# Nanobody swaps against FAD assembly factor SdhE

The target was FAD assembly factor SdhE from Sulfuricella.

Target sequence: MISEEENSVGDLTPCPSPLTHHSRIRWDCRRGMLELDIVLARFMEQNFERLTQQEVEAFKELLAYSDPDLWGLLQSTDTGVDDNVRKVLLLLRQY

Starting nanobody: QVQLQESGGGLVQPGGSLRLSCAASGTIYAILSAGWYRQAPGKERELVASIRGSGSTEYAESVEGRFTISRDNVKNTLYLQMNSLKPEDTAMYYCRDTLFSSWGQGTQVTVSS

A model of the two together, with the target as the first chain:
């Protein structure tokens, strides 16, 4: 029987399956720091779909930083920064 | 401005071990996604090992099982543990942070009898 006890009727909530890499990126954009949440939400809406694959990889690496470090990178100069990272940072700074 | 400084190289006999370190200074950012590269005389610089912000690692086939990349976020330092060293591992070793396109000065590793 498929309905083992765990499948209580009426408590079943549809859970959409997350998309593989895009869902993870959207998840990692939720930071809890208001300034970053605003910047990342706008970036995802306006820029993400037009990134090259290399730029997507750069963005994923930036998302691995803590909130203070990521915010600091957005506020700093880009001297010596990898070209793909620089492009993503420039897009993140747009308003 | 970020400056990367490699250390820990030296002369070692075949079968020996060395631990390389790469420290970042001059900024408040952390080393998260980075790699070790090497260049033997007359050869092109090649990737030896890398670590991503996620913690995923990759190794060149010639060093897999012998070398281990790691990072210490508290010390903001990248490491390369090199075991079972062979003469073919003789090279100048460089670290590189993925966010930046510049290289450090490197540290020499020489494996010979």
């Amino acid at each position: 029987m498929i309905s083992e006890e765990e499948n209580s009727v009426g408590d079943l909530t549809p859970c959409p399956s997350p998309l593989t890499h895009h869902s993870r990126i959207r998840w990692d954009c939720r930071r809890g720091m208001l300034e970053l949440d605003i910047v990342l939400a706008r970036f995802m809406e306006q820029n993400f779909e037009r990134l090259t694959q290399q730029e997507v990889e750069a963005f994923k690496e930036l998302l691995a930083y803590s909130d203070p470090d990521l915010w600091g990178l957005l506020q700093s100069t880009d001297t010596g920064v990898d070209d793909n990272v620089r492009k993503v940072l420039l897009l993140l700074r747009q308003y | 401005q970020v400056q990367l400084q490699e250390s820990g190289g030296g002369l070692v006999q075949p079968g020996g071990s060395l631990r390389l370190s790469c420290a970042a200074s001059g900024t408040i950012y952390a080393i998260l996604s980075a790699g070790w590269y090497r260049q033997a005389p007359g050869k092109e610089r090649e990737l030896v090992a890398s670590i991503r912000g996620s913690g995923s690692t990759e190794y060149a086939e010639s060093v897999e099982g012998r070398f281990t990349i790691s990072r210490d976020n508290v010390k903001n330092t990248l490491y390369l543990q090199m075991n079972s060293l062979k003469p073919e591992d003789t090279a100048m070793y460089y670290c590189r942070d993925t966010l930046f396109s510049s290289w450090g000065q490197g540290t020499q590793v020489t494996v010979s009898s």

All structures and binding effects here were predicted from computer-generated interfaces, and none was measured.

## The nanobody's CDR3 and CDR2

With Phe100Leu (numbering is sequential along each chain), binding was likely to be poorer than for the parent sequence, the best design at any given point. The swap replaced an aromatic ring in CDR3 with a smaller aliphatic group. Neither version had a reliable placement on SdhE, so no contact could explain the decline.

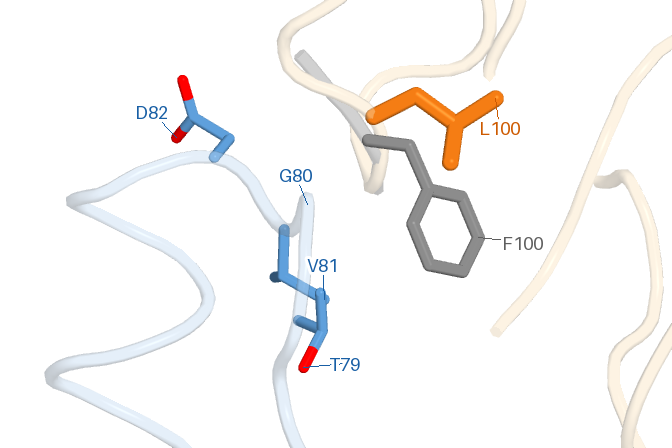
Phe100Leu near target Gly80, Val81 and Asp82, with the old side chain gray, the new one orange and target residues blue. Each close-up shows one of several predicted models, with close polar atoms joined by dashes; the discussion ignores those that don't recur across predictions.

When Leu99Ala was modeled, the complex was destabilized. Cutting this CDR3 side chain to a methyl group removed hydrophobic surface, but the pose was too uncertain to show whether that mattered.

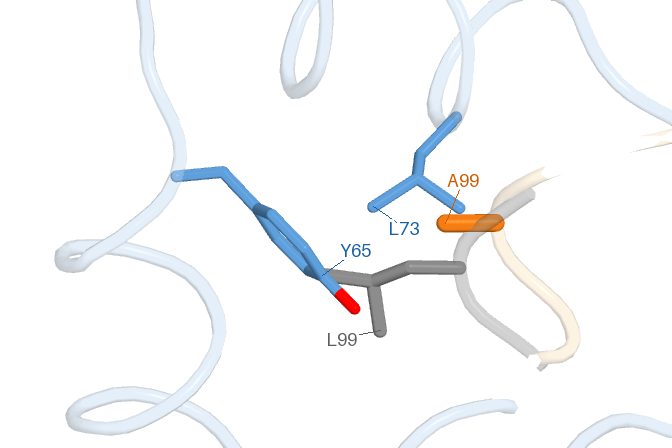
Leu99Ala near target Tyr65 and Leu73, with the old binder laid onto the new pose.

Predicted binding by the Ser101His variant resembled that of the parent sequence. An imidazole ring replaced a small hydroxyl side chain in CDR3 without settling the pose, and the swap was not kept.

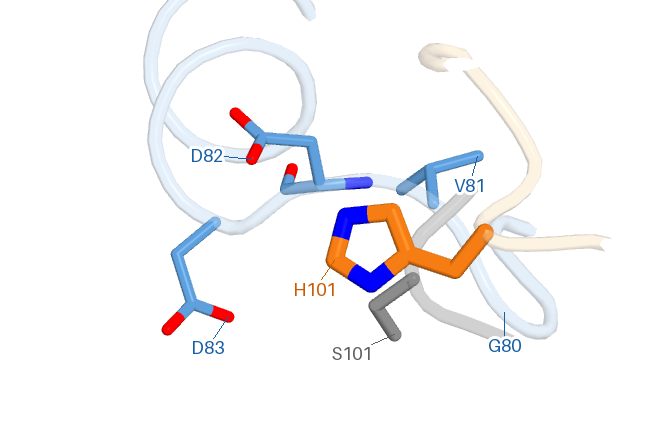
Ser101His near target Gly80, Val81, Asp82 and Asp83.

The binder with Gly53Asp + Phe100Val was expected to bind less avidly than the parent sequence. CDR2 gained a negative charge and CDR3 lost a ring. The docking remained uncertain, and the effects could not be separated.

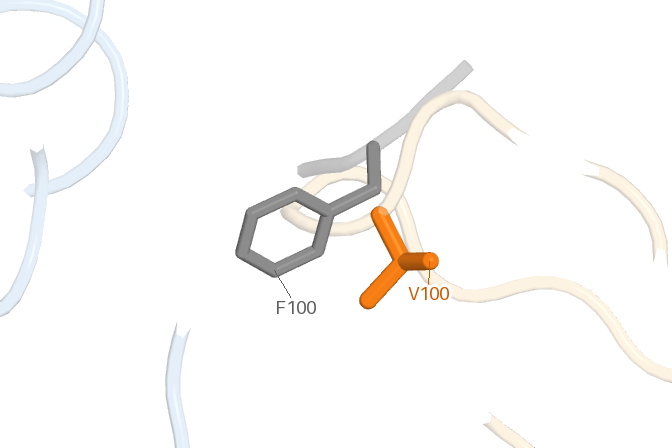
Phe100Val, with the old binder laid onto the new pose and no target residue close enough to draw.

With Arg52Ile, binding was likely to be poorer. A long, positive CDR2 side chain became a branched hydrophobic one, and there were no dependable contacts to compare.

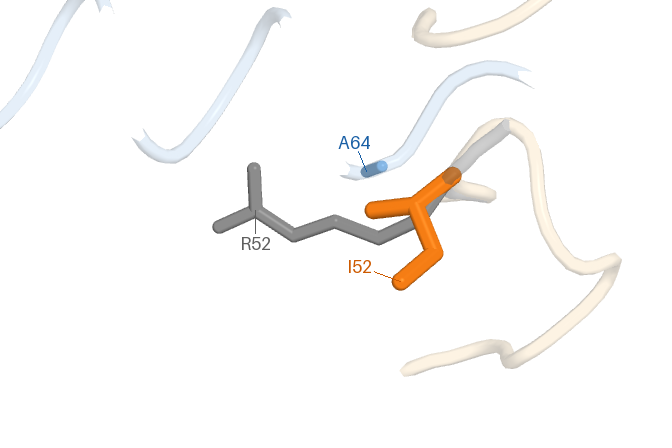
Arg52Ile near target Ala64, with the old binder laid onto the new pose.

## Binder positions 30 and 52

When Ala30Ile was modeled, the complex was destabilized. Extra hydrophobic bulk in CDR1 left the nanobody's placement unresolved.

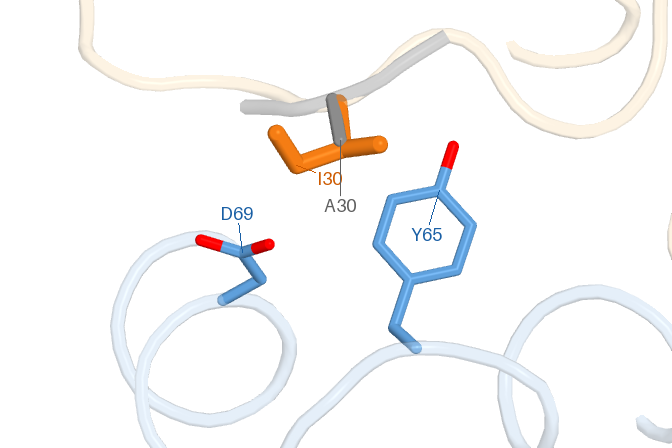
Ala30Ile near target Tyr65 and Asp69.

Predicted binding by the Arg52Asp variant trailed that of the parent sequence. The swap reversed the charge at this CDR2 position, again without a trustworthy pose.

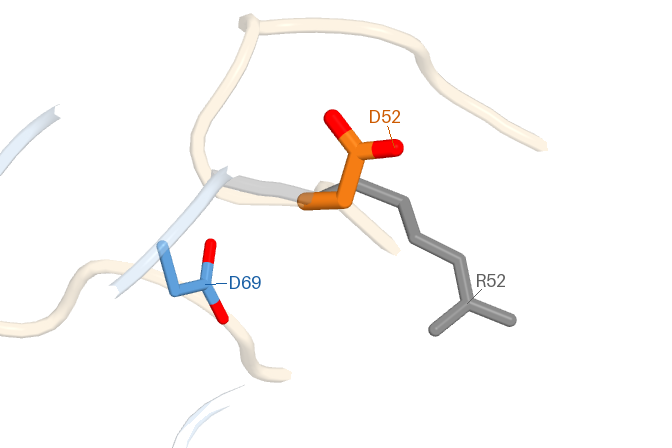
Arg52Asp near target Asp69, with the old binder laid onto the new pose.

The binder with Arg52Ser was expected to bind less avidly than the parent sequence. Hydrophobic, acidic and small polar replacements had now all fallen short. Arginine's charge or length may have helped, though the uncertain poses could not confirm this.

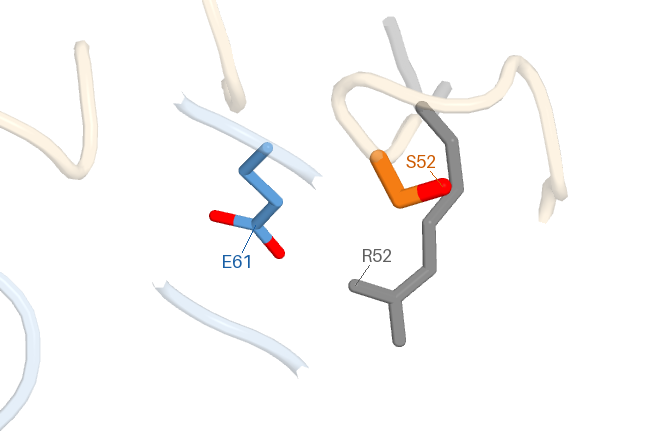
Arg52Ser near target Glu61.

With Ala30Pro, binding was likely to be far better, and this design became the parent sequence. The nanobody now had a well-defined pose, in which Pro30 rested against Tyr65, a target loop residue, and hydrogen-bonded to it through the backbone. Proline restricts backbone rotation, and its ring stacks well against aromatic side chains. It may have held CDR1 in a shape suited to Tyr65, which alanine and isoleucine could not enforce.

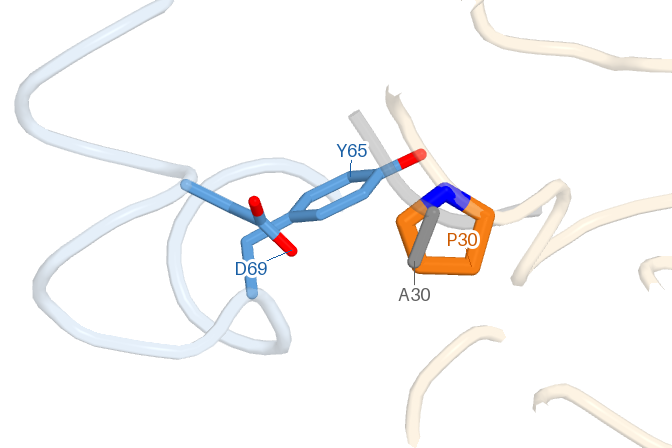
Ala30Pro near target Tyr65 and Asp69.

When Pro30Arg was modeled, the complex was greatly destabilized. The defined pose disappeared, and with it the evidence for packing and hydrogen bonding at target Tyr65. This fitted the idea that a compact, rigid ring served better here than a long, flexible chain. Pro30 stayed.

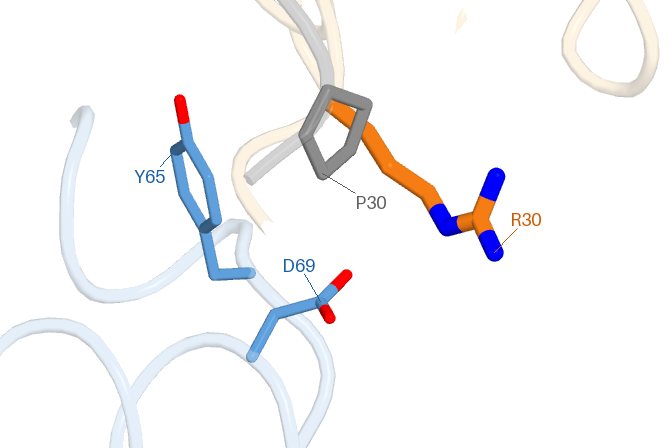
Pro30Arg near target Tyr65 and Asp69.

## Facing the target's helices

Predicted binding by the Thr98Lys variant resembled that of the parent sequence. In CDR3, both threonine and lysine only grazed target Asp82 and Val85. The added positive charge formed no salt bridge with Asp82, and the swap was set aside.

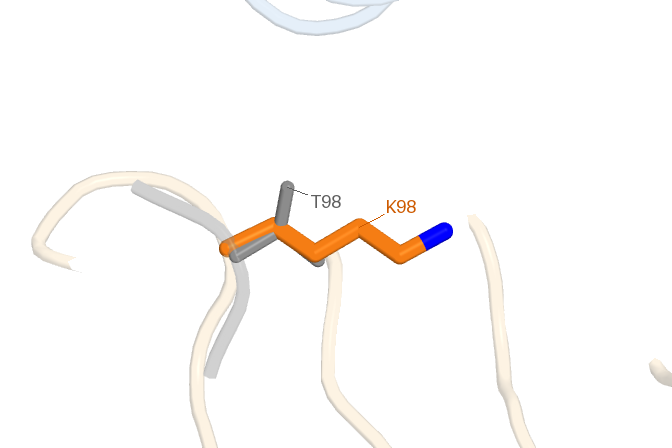
Thr98Lys, with no target residue close enough to draw.

The binder with Tyr29Phe was expected to bind about as avidly as the parent sequence. Tyr29 in CDR1 had lain against the target's helical residues Asp69 and Leu73 while hydrogen-bonding to the backbone of Gly72 and Leu73. Phenylalanine lost that bonding but kept the packing and extended it to Gly72. The ring therefore seemed to matter more than the hydroxyl. Tyr29 was retained.

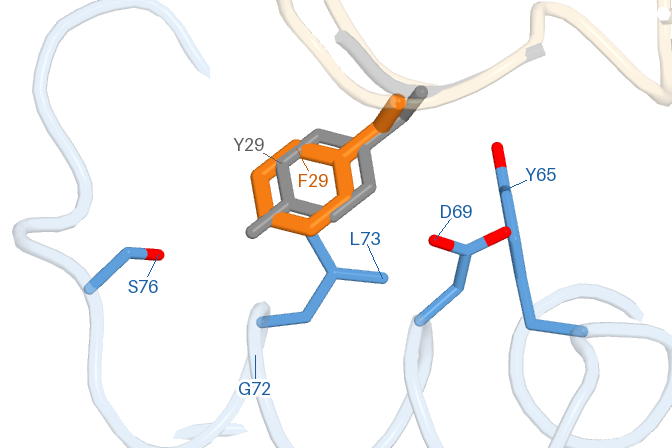
Tyr29Phe near target Tyr65, Asp69, Gly72, Leu73 and Ser76.

With Ser33Gly, binding was likely to be better, and the swap joined the parent sequence. Ser33 in CDR1 had pressed against Glu61 on a target helix and hydrogen-bonded to it, whereas glycine made only faint contact. Lost contacts did not explain a gain. Glycine may have relieved crowding or freed the backbone, and a hydrogen bond to a carboxylate can be worth little when both partners must shed water to form it.

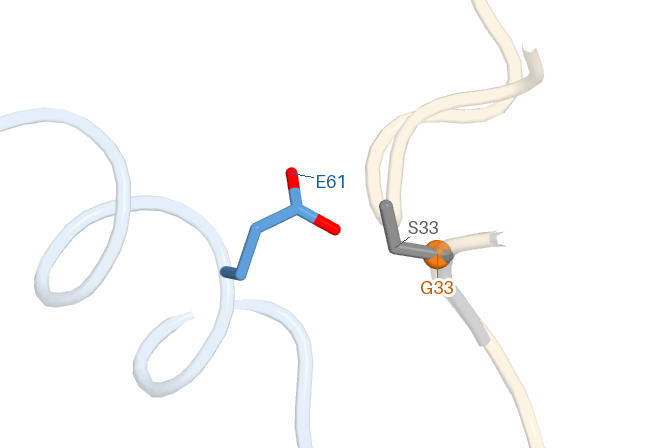
Ser33Gly near target Glu61.

## CDR1 and CDR3 across the binding site

When Pro30Leu + Phe100Tyr was modeled, the complex was greatly destabilized. Leu30 kept the backbone hydrogen bond to target Tyr65 but lost proline's packing against it. Tyr100 met Val81, in a target loop, as phenylalanine had. Losing proline was a plausible cause, given the other results at position 30, but the added hydroxyl at position 100 could also have contributed.

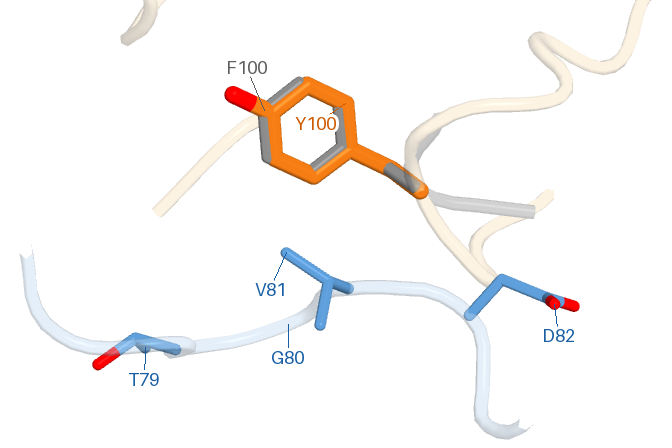
Phe100Tyr, from the design that also carried Pro30Leu, near target Thr79, Gly80, Val81 and Asp82.

Predicted binding by the Gly33Pro + Phe100Tyr variant trailed that of the parent sequence by a wide margin. Pro33 made fuller contact with target Glu61 than glycine had, and Tyr100 reached Gly80 as well as Val81. Meanwhile, binder Leu99 lost its hydrophobic contact with target Leu73, suggesting that the fit had shifted. Both serine and proline at position 33 had now leaned on Glu61 in designs less favored than the glycine version. However, Phe100Tyr appeared in both this pair and the previous one and was never tested alone, so the cause stayed open.

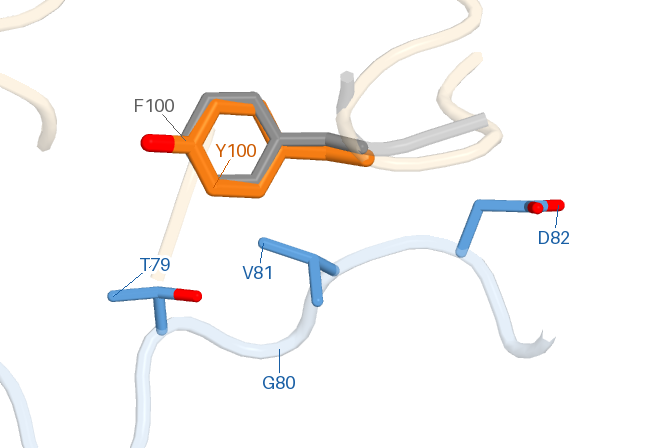
Phe100Tyr, from the design that also carried Gly33Pro, near target Thr79, Gly80, Val81 and Asp82.

The binder with Arg96Ser + Thr98Lys was expected to bind more avidly than the parent sequence, and both CDR3 swaps were carried forward. Position 96 had no persistent target contact before or after. Thr98 had brushed target Glu61, Asp82 and Val85, whereas Lys98 settled against Glu61. A positive side chain suits an acidic neighbor, although no salt bridge appeared. Thr98Lys alone had made little difference before Gly33 was present, so the gain could have come from Ser96, from lysine in its new surroundings, or from both.

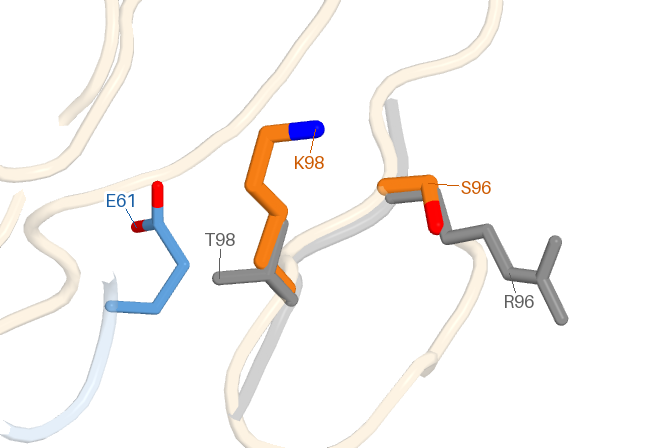
Arg96Ser + Thr98Lys, with target Glu61.

With Leu32Trp + Ser101Lys, binding was likely to be far poorer. In CDR1, Trp32 contacted target Ala64 and Tyr65, as leucine had. Lys101 stayed against target Asp82 and exchanged serine's hydrogen bond for a salt bridge. Elsewhere, binder Leu99 gained target Val85 but lost Leu73, Phe100 gained target Gly80, and Tyr29 lost its hydrogen bond to the backbone of target Gly72. The larger side chains may have nudged the nanobody off the helix bearing Gly72 and Leu73, at a cost the salt bridge did not repay. Neither swap could be singled out, and neither was kept.

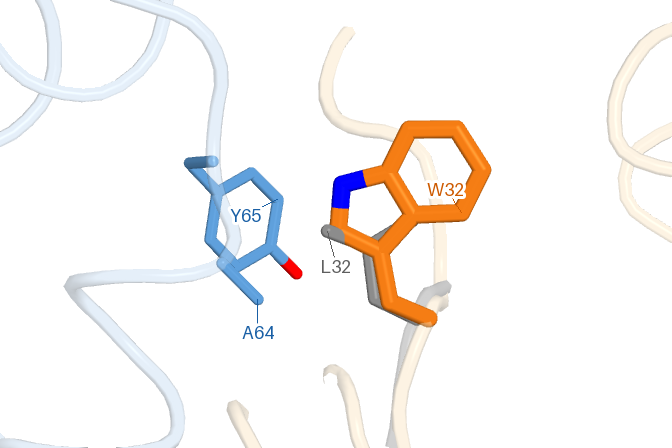
Leu32Trp near target Ala64 and Tyr65.

## The interface as a whole

The best design carried Ala30Pro + Ser33Gly + Arg96Ser + Thr98Lys. It had a well-defined modeled interface and was predicted to bind far better than the starting nanobody.

Final nanobody: QVQLQESGGGLVQPGGSLRLSCAASGTIYPILGAGWYRQAPGKERELVASIRGSGSTEYAESVEGRFTISRDNVKNTLYLQMNSLKPEDTAMYYCSDKLFSSWGQGTQVTVSS

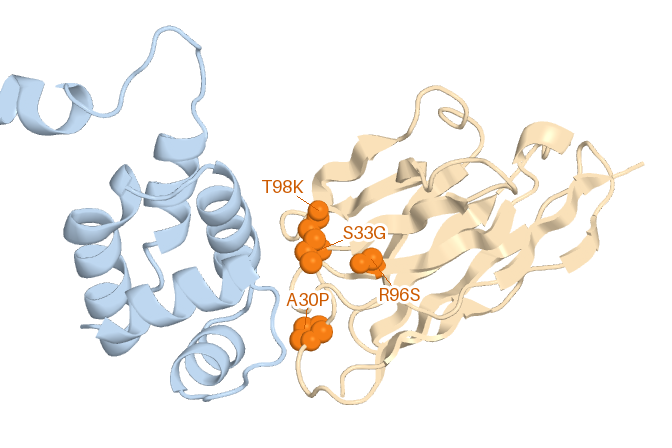
The whole final complex, with the target pale blue, the binder pale orange and the side chains that differ from the start as orange spheres.

In CDR1, the predictions favored proline at position 30 against target Tyr65, the clearest single gain. An aromatic ring at 29, whether tyrosine or phenylalanine, covered target Asp69 and Leu73, while Leu32 met Ala64 and Tyr65. Near target Glu61, the models preferred glycine at 33 and the combination of Ser96 with Lys98. Gly53 in CDR2 added a backbone hydrogen bond to the same glutamate.

In CDR3, the favored design used hydrophobic side chains at 99 and 100. Leu99 contacted target Tyr65, Leu73 and Val81 and formed a backbone-to-backbone hydrogen bond with Asp82. Phe100 lay against Val81, and the small, polar Ser101 hydrogen-bonded to Asp82.

The predictions argued against replacing Pro30, and against the paired swaps that enlarged positions 33 and 100 or 32 and 101, both of which parted Leu99 from target Leu73. More tentatively, since those poses were uncertain, they discouraged shrinking Leu99 or Phe100 and replacing Arg52. Overall, they favored a close fit around target Tyr65 and Leu73, and an added hydrogen bond or salt bridge was no guarantee of a better design.